Designing a minibinder against a Fervidobacterium DUF4911 protein

The target is a DUF4911 domain-containing protein from Fervidobacterium, possibly a single domain of it. Its binding site is a mostly helical surface combining hydrophobic and acidic side chains.

Target sequence: MKKMDEINDILEYDILVRINKEDVHILNYLLEAEDNTMNIRSFEGEFLKVIATKDTVIDAIKLLESARAIVNLEIVKLNPNNGSAD

Starting minibinder, 93 residues: SEAEEAERLRLARDLLVHMSRAIVKRFDSPENRRLVREFREAKERAQGLDEGALREVLELLKELLSYLPAGGPRPREAFADVLRRVRAVVRAQ

Modelled complex:
């Protein structure tokens, strides 16, 4: 079995974003306007967990990076997965 | 550096587009048609602002987006007020 088959099983990306609680609603509006580019899964402490697909993850990262112009956020971790919960 | 400044400006301009879409989506209805049209025109003019003035515009849009989820009683008036203030920033350039 070639590793290409395992790479082709990547369906989603978990994006962990450090952001202040007071700014989360700004991101929520931005994400909702972009037609399901990514979904907010949880917010605990100062960390927002977001799910994007392989087809949307690049656009999601660009949106998050652009938001840094007015909110203090940092993409802490980007993990591919095969669509399983967590 | 000049490359870092150019990148910050590019990101700020990209954010202006995203924030504008979020605002329009909230207000895109028949009764707001004129305000939305005027907002789009102001947004296009704001694309040409320098970083400082553009950041002022972005902060005004942030105020509006922060007002909306709190259930502010007069969202249309808040939109019109923010539009007027954005126009003032654009005109001052």
């Amino acid at each position: 079995m070639k590793k290409m088959d395992e790479i082709n099983d990547i369906l989603e990306y978990d994006i962990l974003v450090r952001i202040n609680k007071e700014d989360v609603h700004i991101l929520n509006y931005l994400l909702e306007a972009e037609d399901n580019t990514m979904n907010i899964r949880s917010f605990e402490g100062e960390f927002l967990k977001v799910i994007a697909t392989k087809d949307t993850v690049i656009d999601a990262i660009k949106l998050l990076e652009s938001a840094r112009a007015i909110v203090n956020l940092e993409i802490v971790k980007l993990n591919p997965n095969n669509g399983s919960a967590d | 550096s000049e490359a870092e400044e150019a990148e910050r400006l590019r990101l700020a301009r990209d954010l202006l587009v995203h924030m504008s879409r979020a605002i329009v989506k909230r207000f895109d209805s028949p009764e707001n048609r004129r305000l939305v049209r005027e907002f789009r025109e102001a947004k296009e003019r704001a694309q040409g602002l320098d970083e400082g003035a553009l950041r002022e515009v972005l902060e005004l849009l942030k105020e509006l987006l922060s007002y909306l989820p709190a259930g502010g009683p007069r969202p249309r008036e808040a939109f019109a007020d923010v539009l007027r203030r954005v126009r003032a920033v654009v005109r001052a350039q």

The target's Ile26, Tyr29, Leu30 and Ile70 offer packing surfaces, while its Asp23, Glu32, Glu34 and Glu65 supply negative charge. The binder meets them with helices 1 and 3. All structures and binding changes here come from computation, without experimental confirmation. Each variant mutates the binder and is compared with the running best, initially the starting design.

1. M19F+K25D+K62R+L65A alters both helices. On the target, the methionine contacts Leu30 and Ile70, the first lysine the Glu32 backbone, the second Asp23, Ile26 and Ile70, and the leucine Tyr29. Predicted affinity is far lower. No reliable pose emerges, so contacts cannot explain the loss.

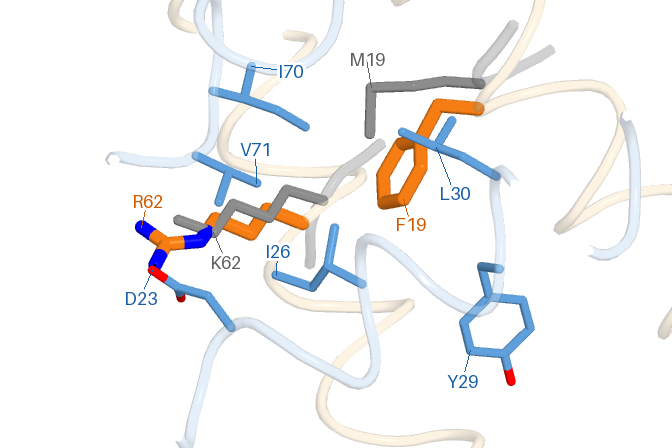
K62R and M19F near target Asp23, Ile26, Leu30 and Ile70, with old side chains gray, new ones orange and target residues blue. In every panel, a dashed line is a polar contact in that particular model; the description keeps to bonds found in a majority of the models.

2. P69G removes a helix 3 proline resting against target His25 and Tyr29. It is predicted to be neutral and is not kept. The glycine backbone hydrogen-bonds to target Tyr29, perhaps offsetting the lost packing.

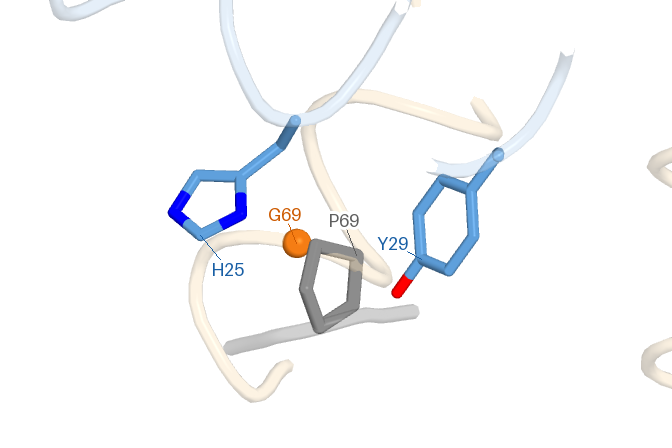
P69G beside target His25 and Tyr29.

3. L15A shortens a helix 1 leucine lying against target Ser66, Ala67 and Ile70. Predicted affinity is about the same, and the running best stands. Alanine only grazes the target, suggesting that the leucine's packing is dispensable.

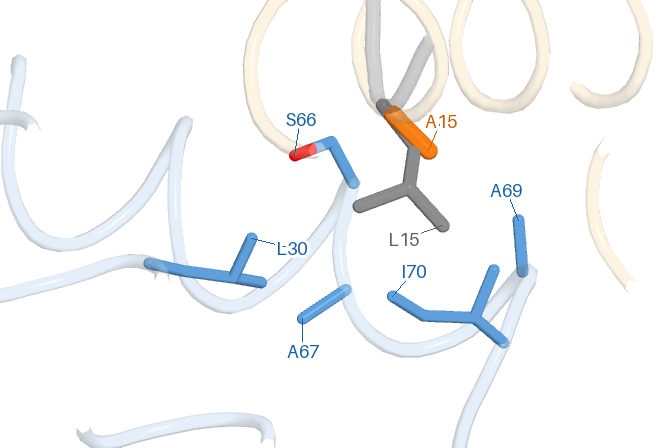
L15A near target Ser66, Ala67 and Ile70.

4. L65A trims the helix 3 leucine that meets target Tyr29. The variant is a poorer predicted binder. Alanine still reaches the ring, but binder Pro69 loses its packing against target His25 and Tyr29. Leucine's bulk probably helps seat this end of the helix.

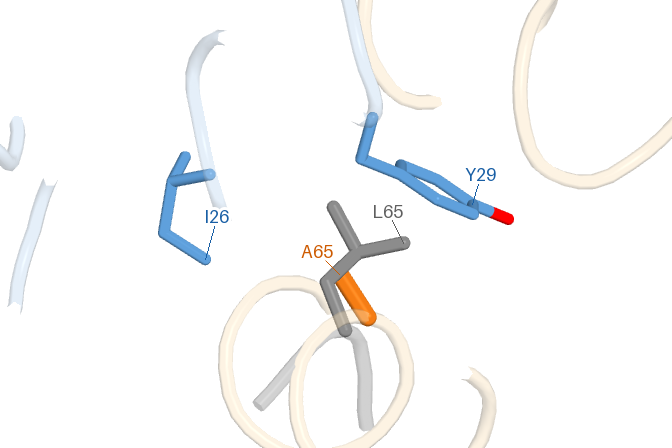
L65A beside target Ile26 and Tyr29.

5. A22L+L58Y+E59Y+K62Y adds bulk to both helices. Binder Ala22 sits against target Tyr29 and Leu30; the other three residues touch target Ile70, the glutamate only faintly, and the lysine also engages target Asp23 and Ile26. By the model, this variant is far less likely to bind. It cannot be placed confidently, possibly because of crowding.

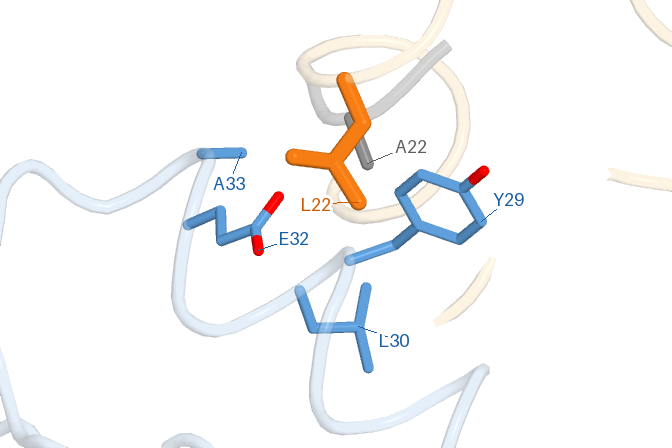
A22L near target Tyr29, Leu30, Glu32 and Ala33, with the variant laid onto the earlier pose.

6. K62R replaces the helix 3 lysine that forms a salt bridge with target Asp23, lies across target Ile26 and Ile70, and hydrogen-bonds to the latter's backbone. The mutation is expected to hurt. Arginine retains all these contacts, so they do not explain the decline, but positive charge alone appears insufficient.

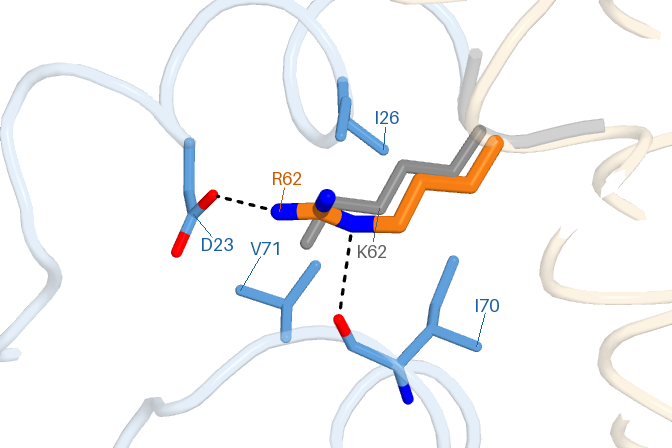
K62R among target Asp23, Ile26, Ile70 and Val71.

7. L15N puts a polar amide where leucine meets target Ser66, Ala67 and Ile70. Predicted affinity hardly moves, and leucine stays. Asparagine contacts target Ser66 and Ala69, again suggesting a tolerant position.

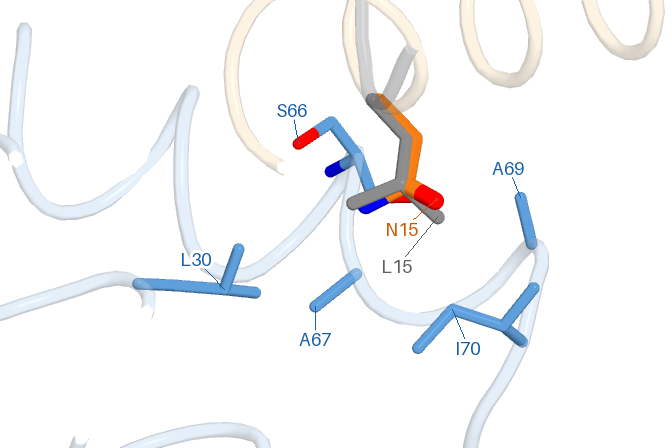
L15N near target Ser66, Ala69 and Ile70.

8. L11N+L15A+M19L+S66D changes residues touching, respectively, the target's Glu65 and Ser66; its Ser66, Ala67 and Ile70; its Leu30 and Ile70; and its His25. The combination is predicted to be neutral and is set aside. Binder Asn11 hydrogen-bonds to the target's Glu65 backbone and binder Asp66 to target His25 and Tyr29, while the alanine makes little contact. The new leucine preserves methionine's packing, plausibly because it is similarly sized and hydrophobic.

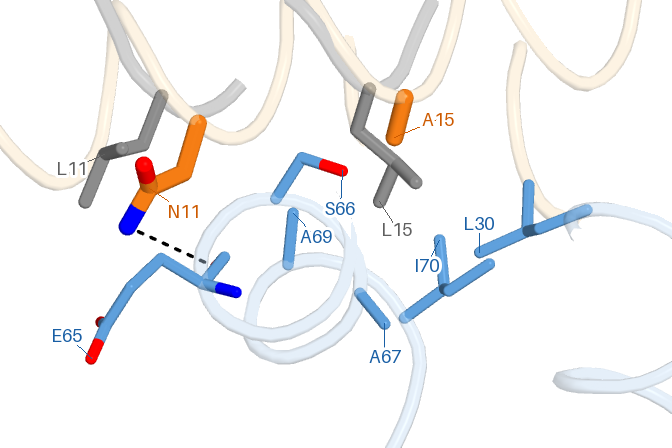
L15A and L11N near target Glu65, Ser66 and Ile70.

9. A22F+E59L+L65N+L68M replaces the alanine against target Tyr29 and Leu30, the glutamate grazing target Ile70, and two leucines meeting target Tyr29, the second only lightly. The result is a much poorer predicted binder. The pose shifts, phenylalanine lies against target Tyr29 and Glu32, and binder His18 loses its hydrogen bond to target Glu34. The ring may not fit alanine's space, although losing binder Leu65 could also contribute.

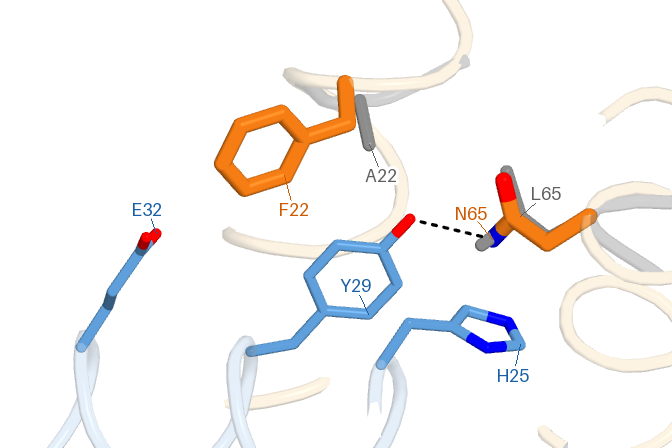
A22F and L65N near target His25, Tyr29 and Glu32, with the old binder laid onto the new pose.

10. L15S+L58M+K62Q+L68D changes three residues surrounding target Ile70 and a leucine brushing target Tyr29. It is predicted to be strongly deleterious, with no dependable pose. Reduced hydrophobic cover and loss of the charge paired with target Asp23 are plausible causes.

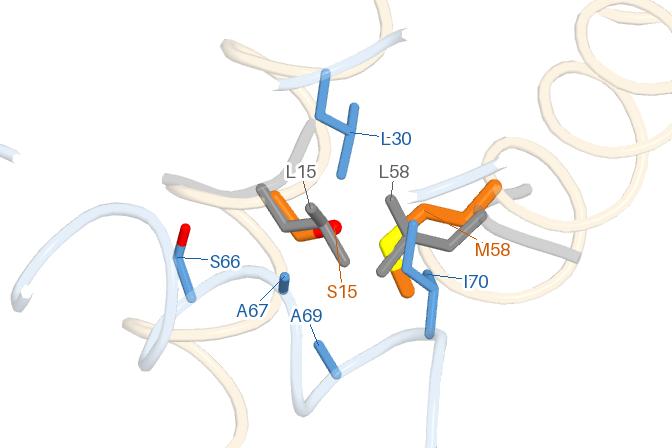
L15S and L58M near target Leu30, Ser66 and Ile70.

11. L58E introduces an acid where a helix 3 leucine presses on target Ile70. Predicted affinity is much lower. Glutamate finds no stable partner, the binder shifts, and its Met19 leaves target Leu30 and Ile70. This hydrophobic patch probably cannot repay the cost of burying a charge.

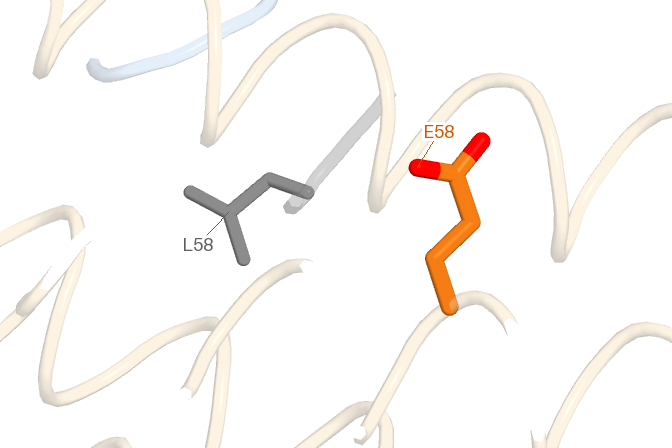
L58E, with the old binder laid onto the new pose and no target residue close enough to draw.

12. A22I+K62S+L65Y+L68A alters three residues around target Tyr29, plus the lysine paired with target Asp23. The model makes this variant far less likely to bind. In a shifted pose, isoleucine meets target Ala33 and the other new residues make no lasting contact. Crowding on helix 1 and lost anchoring on helix 3 may both matter.

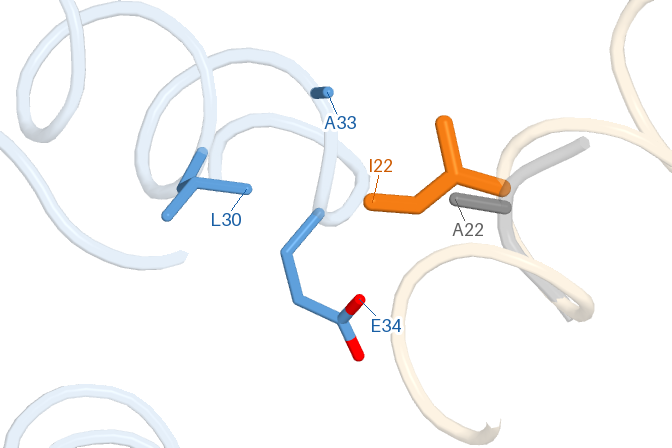
A22I near target Leu30, Ala33 and Glu34, with the old binder laid onto the new pose.

13. R26Q replaces a helix 1 arginine hydrogen-bonded to target Tyr29. Predicted affinity is higher, and this variant becomes the running best. Glutamine lies against the tyrosine, which gains a hydrogen bond to the binder's Leu68 backbone but loses packing with binder Pro69. The shorter, neutral side chain may let the ring settle more comfortably.

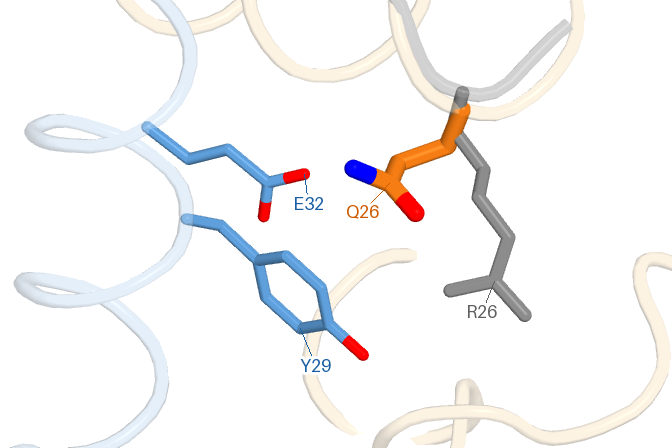
R26Q beside target Tyr29 and Glu32.

14. L11N, made with R26Q in place, changes a helix 1 leucine touching target Ser66. It is expected neither to help nor to hurt, and is not retained. Asparagine only skims target Glu65 and Ser66, so packing here seems to matter little.

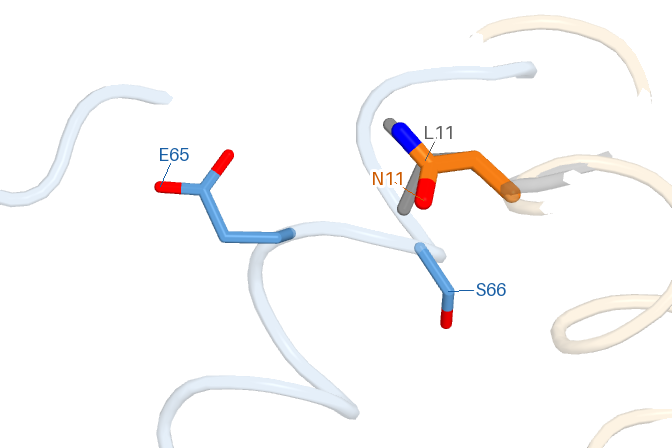
L11N beside target Glu65 and Ser66.

15. L15A+M19P+E59R+L68V changes two residues packed against target Ile70, one grazing it, and the leucine now engaging target Tyr29. This is a far poorer predicted binder. Proline keeps methionine's contacts, but hydrogen bonds from binder position 68 to target Tyr29 and from binder Arg55 to target Ala69 disappear. Proline may also distort helix 1, though its effect is not isolated.

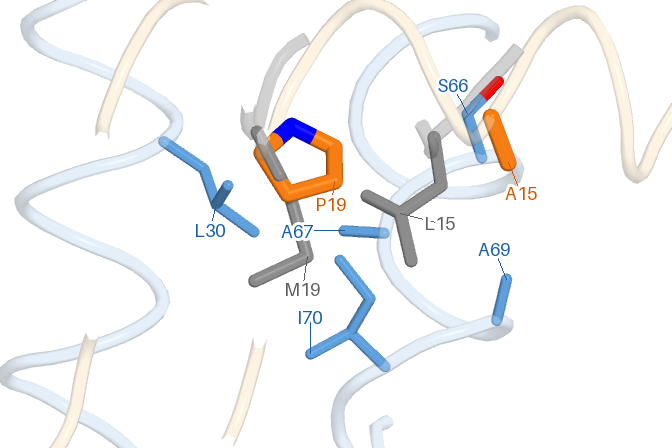
L15A and M19P near target Leu30, Ser66 and Ile70.

16. A12D+L15F+E59K+L68F replaces an alanine and a glutamate that brush target Ala69 and Ile70, and leucines lying against target Ile70 and Tyr29. The set is predicted to be deleterious. Binder Phe15 additionally reaches target Leu30, but binder Leu58 loses target Ile70. Added bulk may displace a more valuable contact.

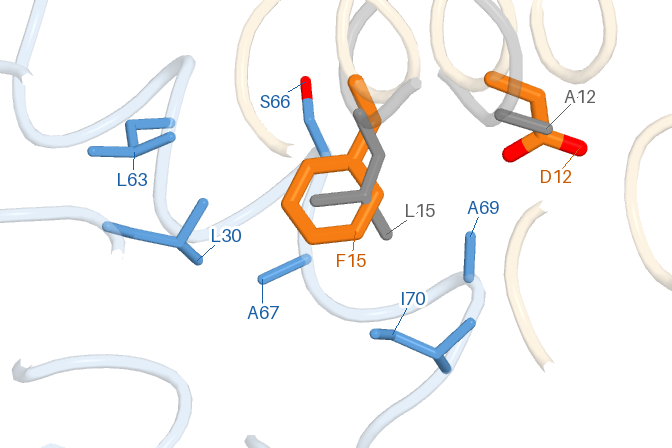
L15F and A12D near target Leu30, Ala69 and Ile70.

17. K25R changes a helix 1 lysine resting on target Glu32 and Ala33. Predicted affinity is essentially unchanged, so lysine stays. Arginine adds a salt bridge to target Glu32, which may be worth little in competition with water.

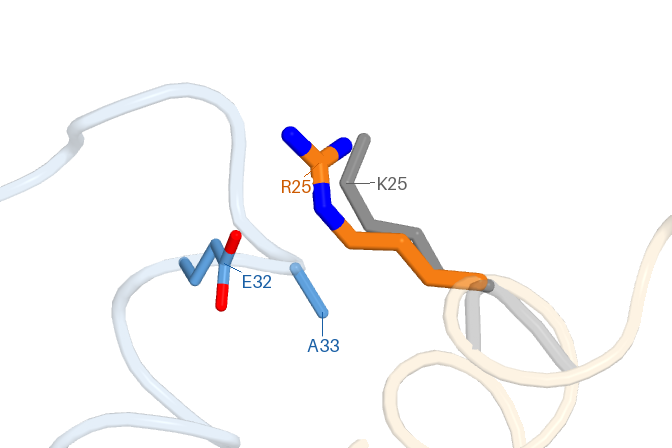
K25R beside target Glu32 and Ala33.

18. L11N+L15M+S66D+P69G replaces two helix 1 leucines around target Ser66 and two helix 3 residues that now only skim target His25, Ile26 and Tyr29. The variant is a better predicted binder and becomes the running best. Methionine extends the old packing to target Leu30. Hydrogen bonds join the asparagine to the target's Glu65 backbone, the aspartate to target His25, and the glycine backbone to target Tyr29, although those from binder Lys62 to target Ile70 and binder Leu68 to target Tyr29 are lost. Flexible packing and new polar contacts may cooperate, but no single mutation can take the credit.

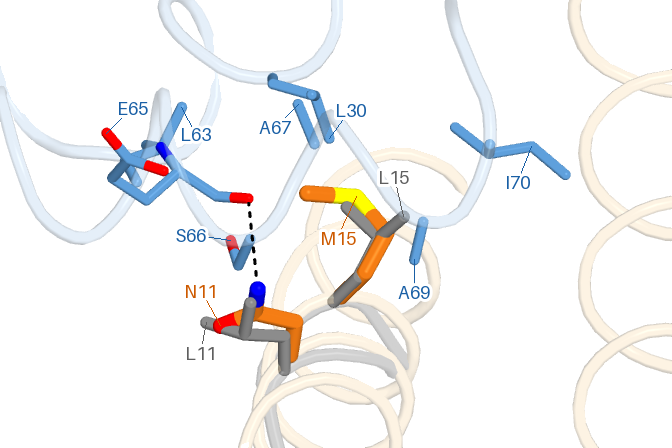
L15M and L11N near target Leu30, Glu65, Ser66 and Ile70.

19. M15K+K62L+L68I+G69R changes the methionine spanning target Leu30 and Ile70, the lysine paired with target Asp23, and the leucine and glycine beside target Tyr29. It is expected to hurt greatly, and no trustworthy pose results. Placing charge against a hydrophobic patch while removing a salt bridge is a possible explanation.

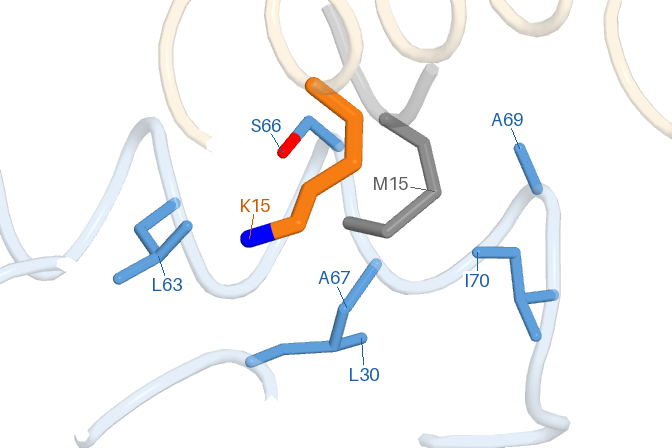
M15K near target Leu30, Ser66, Ala67 and Ile70.

The overall best is variant 18, which carries L11N+L15M+R26Q+S66D+P69G. Its predicted affinity is far higher than the starting design's, and its interface is modelled confidently.

Final sequence: SEAEEAERLRNARDMLVHMSRAIVKQFDSPENRRLVREFREAKERAQGLDEGALREVLELLKELLDYLGAGGPRPREAFADVLRRVRAVVRAQ

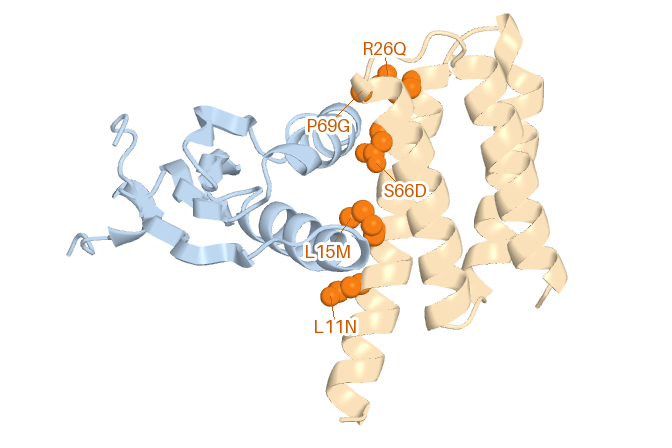
The final complex, with the target pale blue, the binder pale orange and side chains that differ from the start as orange spheres.

The predictions favor a binder that covers target Leu30 and Ile70 with medium-sized hydrophobic side chains, here Met15, Met19 and Leu58. The evidence is clearest at position 58, whereas position 15 also tolerates alanine or asparagine. Binder Lys62, which pairs with target Asp23 while covering target Ile26 and Ile70, is preferred even to arginine. Around target Tyr29, the favored binder residues are a neutral Gln26, a full-sized Leu65 and probably a small Ala22, although that position is enlarged only in combinations.

At the edges, the best predicted binder keeps His18 and Arg21 against target Glu34 and Arg55 against the target's Ala69 backbone. Its Asn11, Asp66 and Gly69 supply hydrogen bonds and are favored as a group with Met15, though an extra polar contact does not by itself ensure higher predicted affinity. The predictions argue against an acid at binder position 58, replacing Lys62 or shrinking Leu65, and more tentatively against bulk at 22 or proline at 19.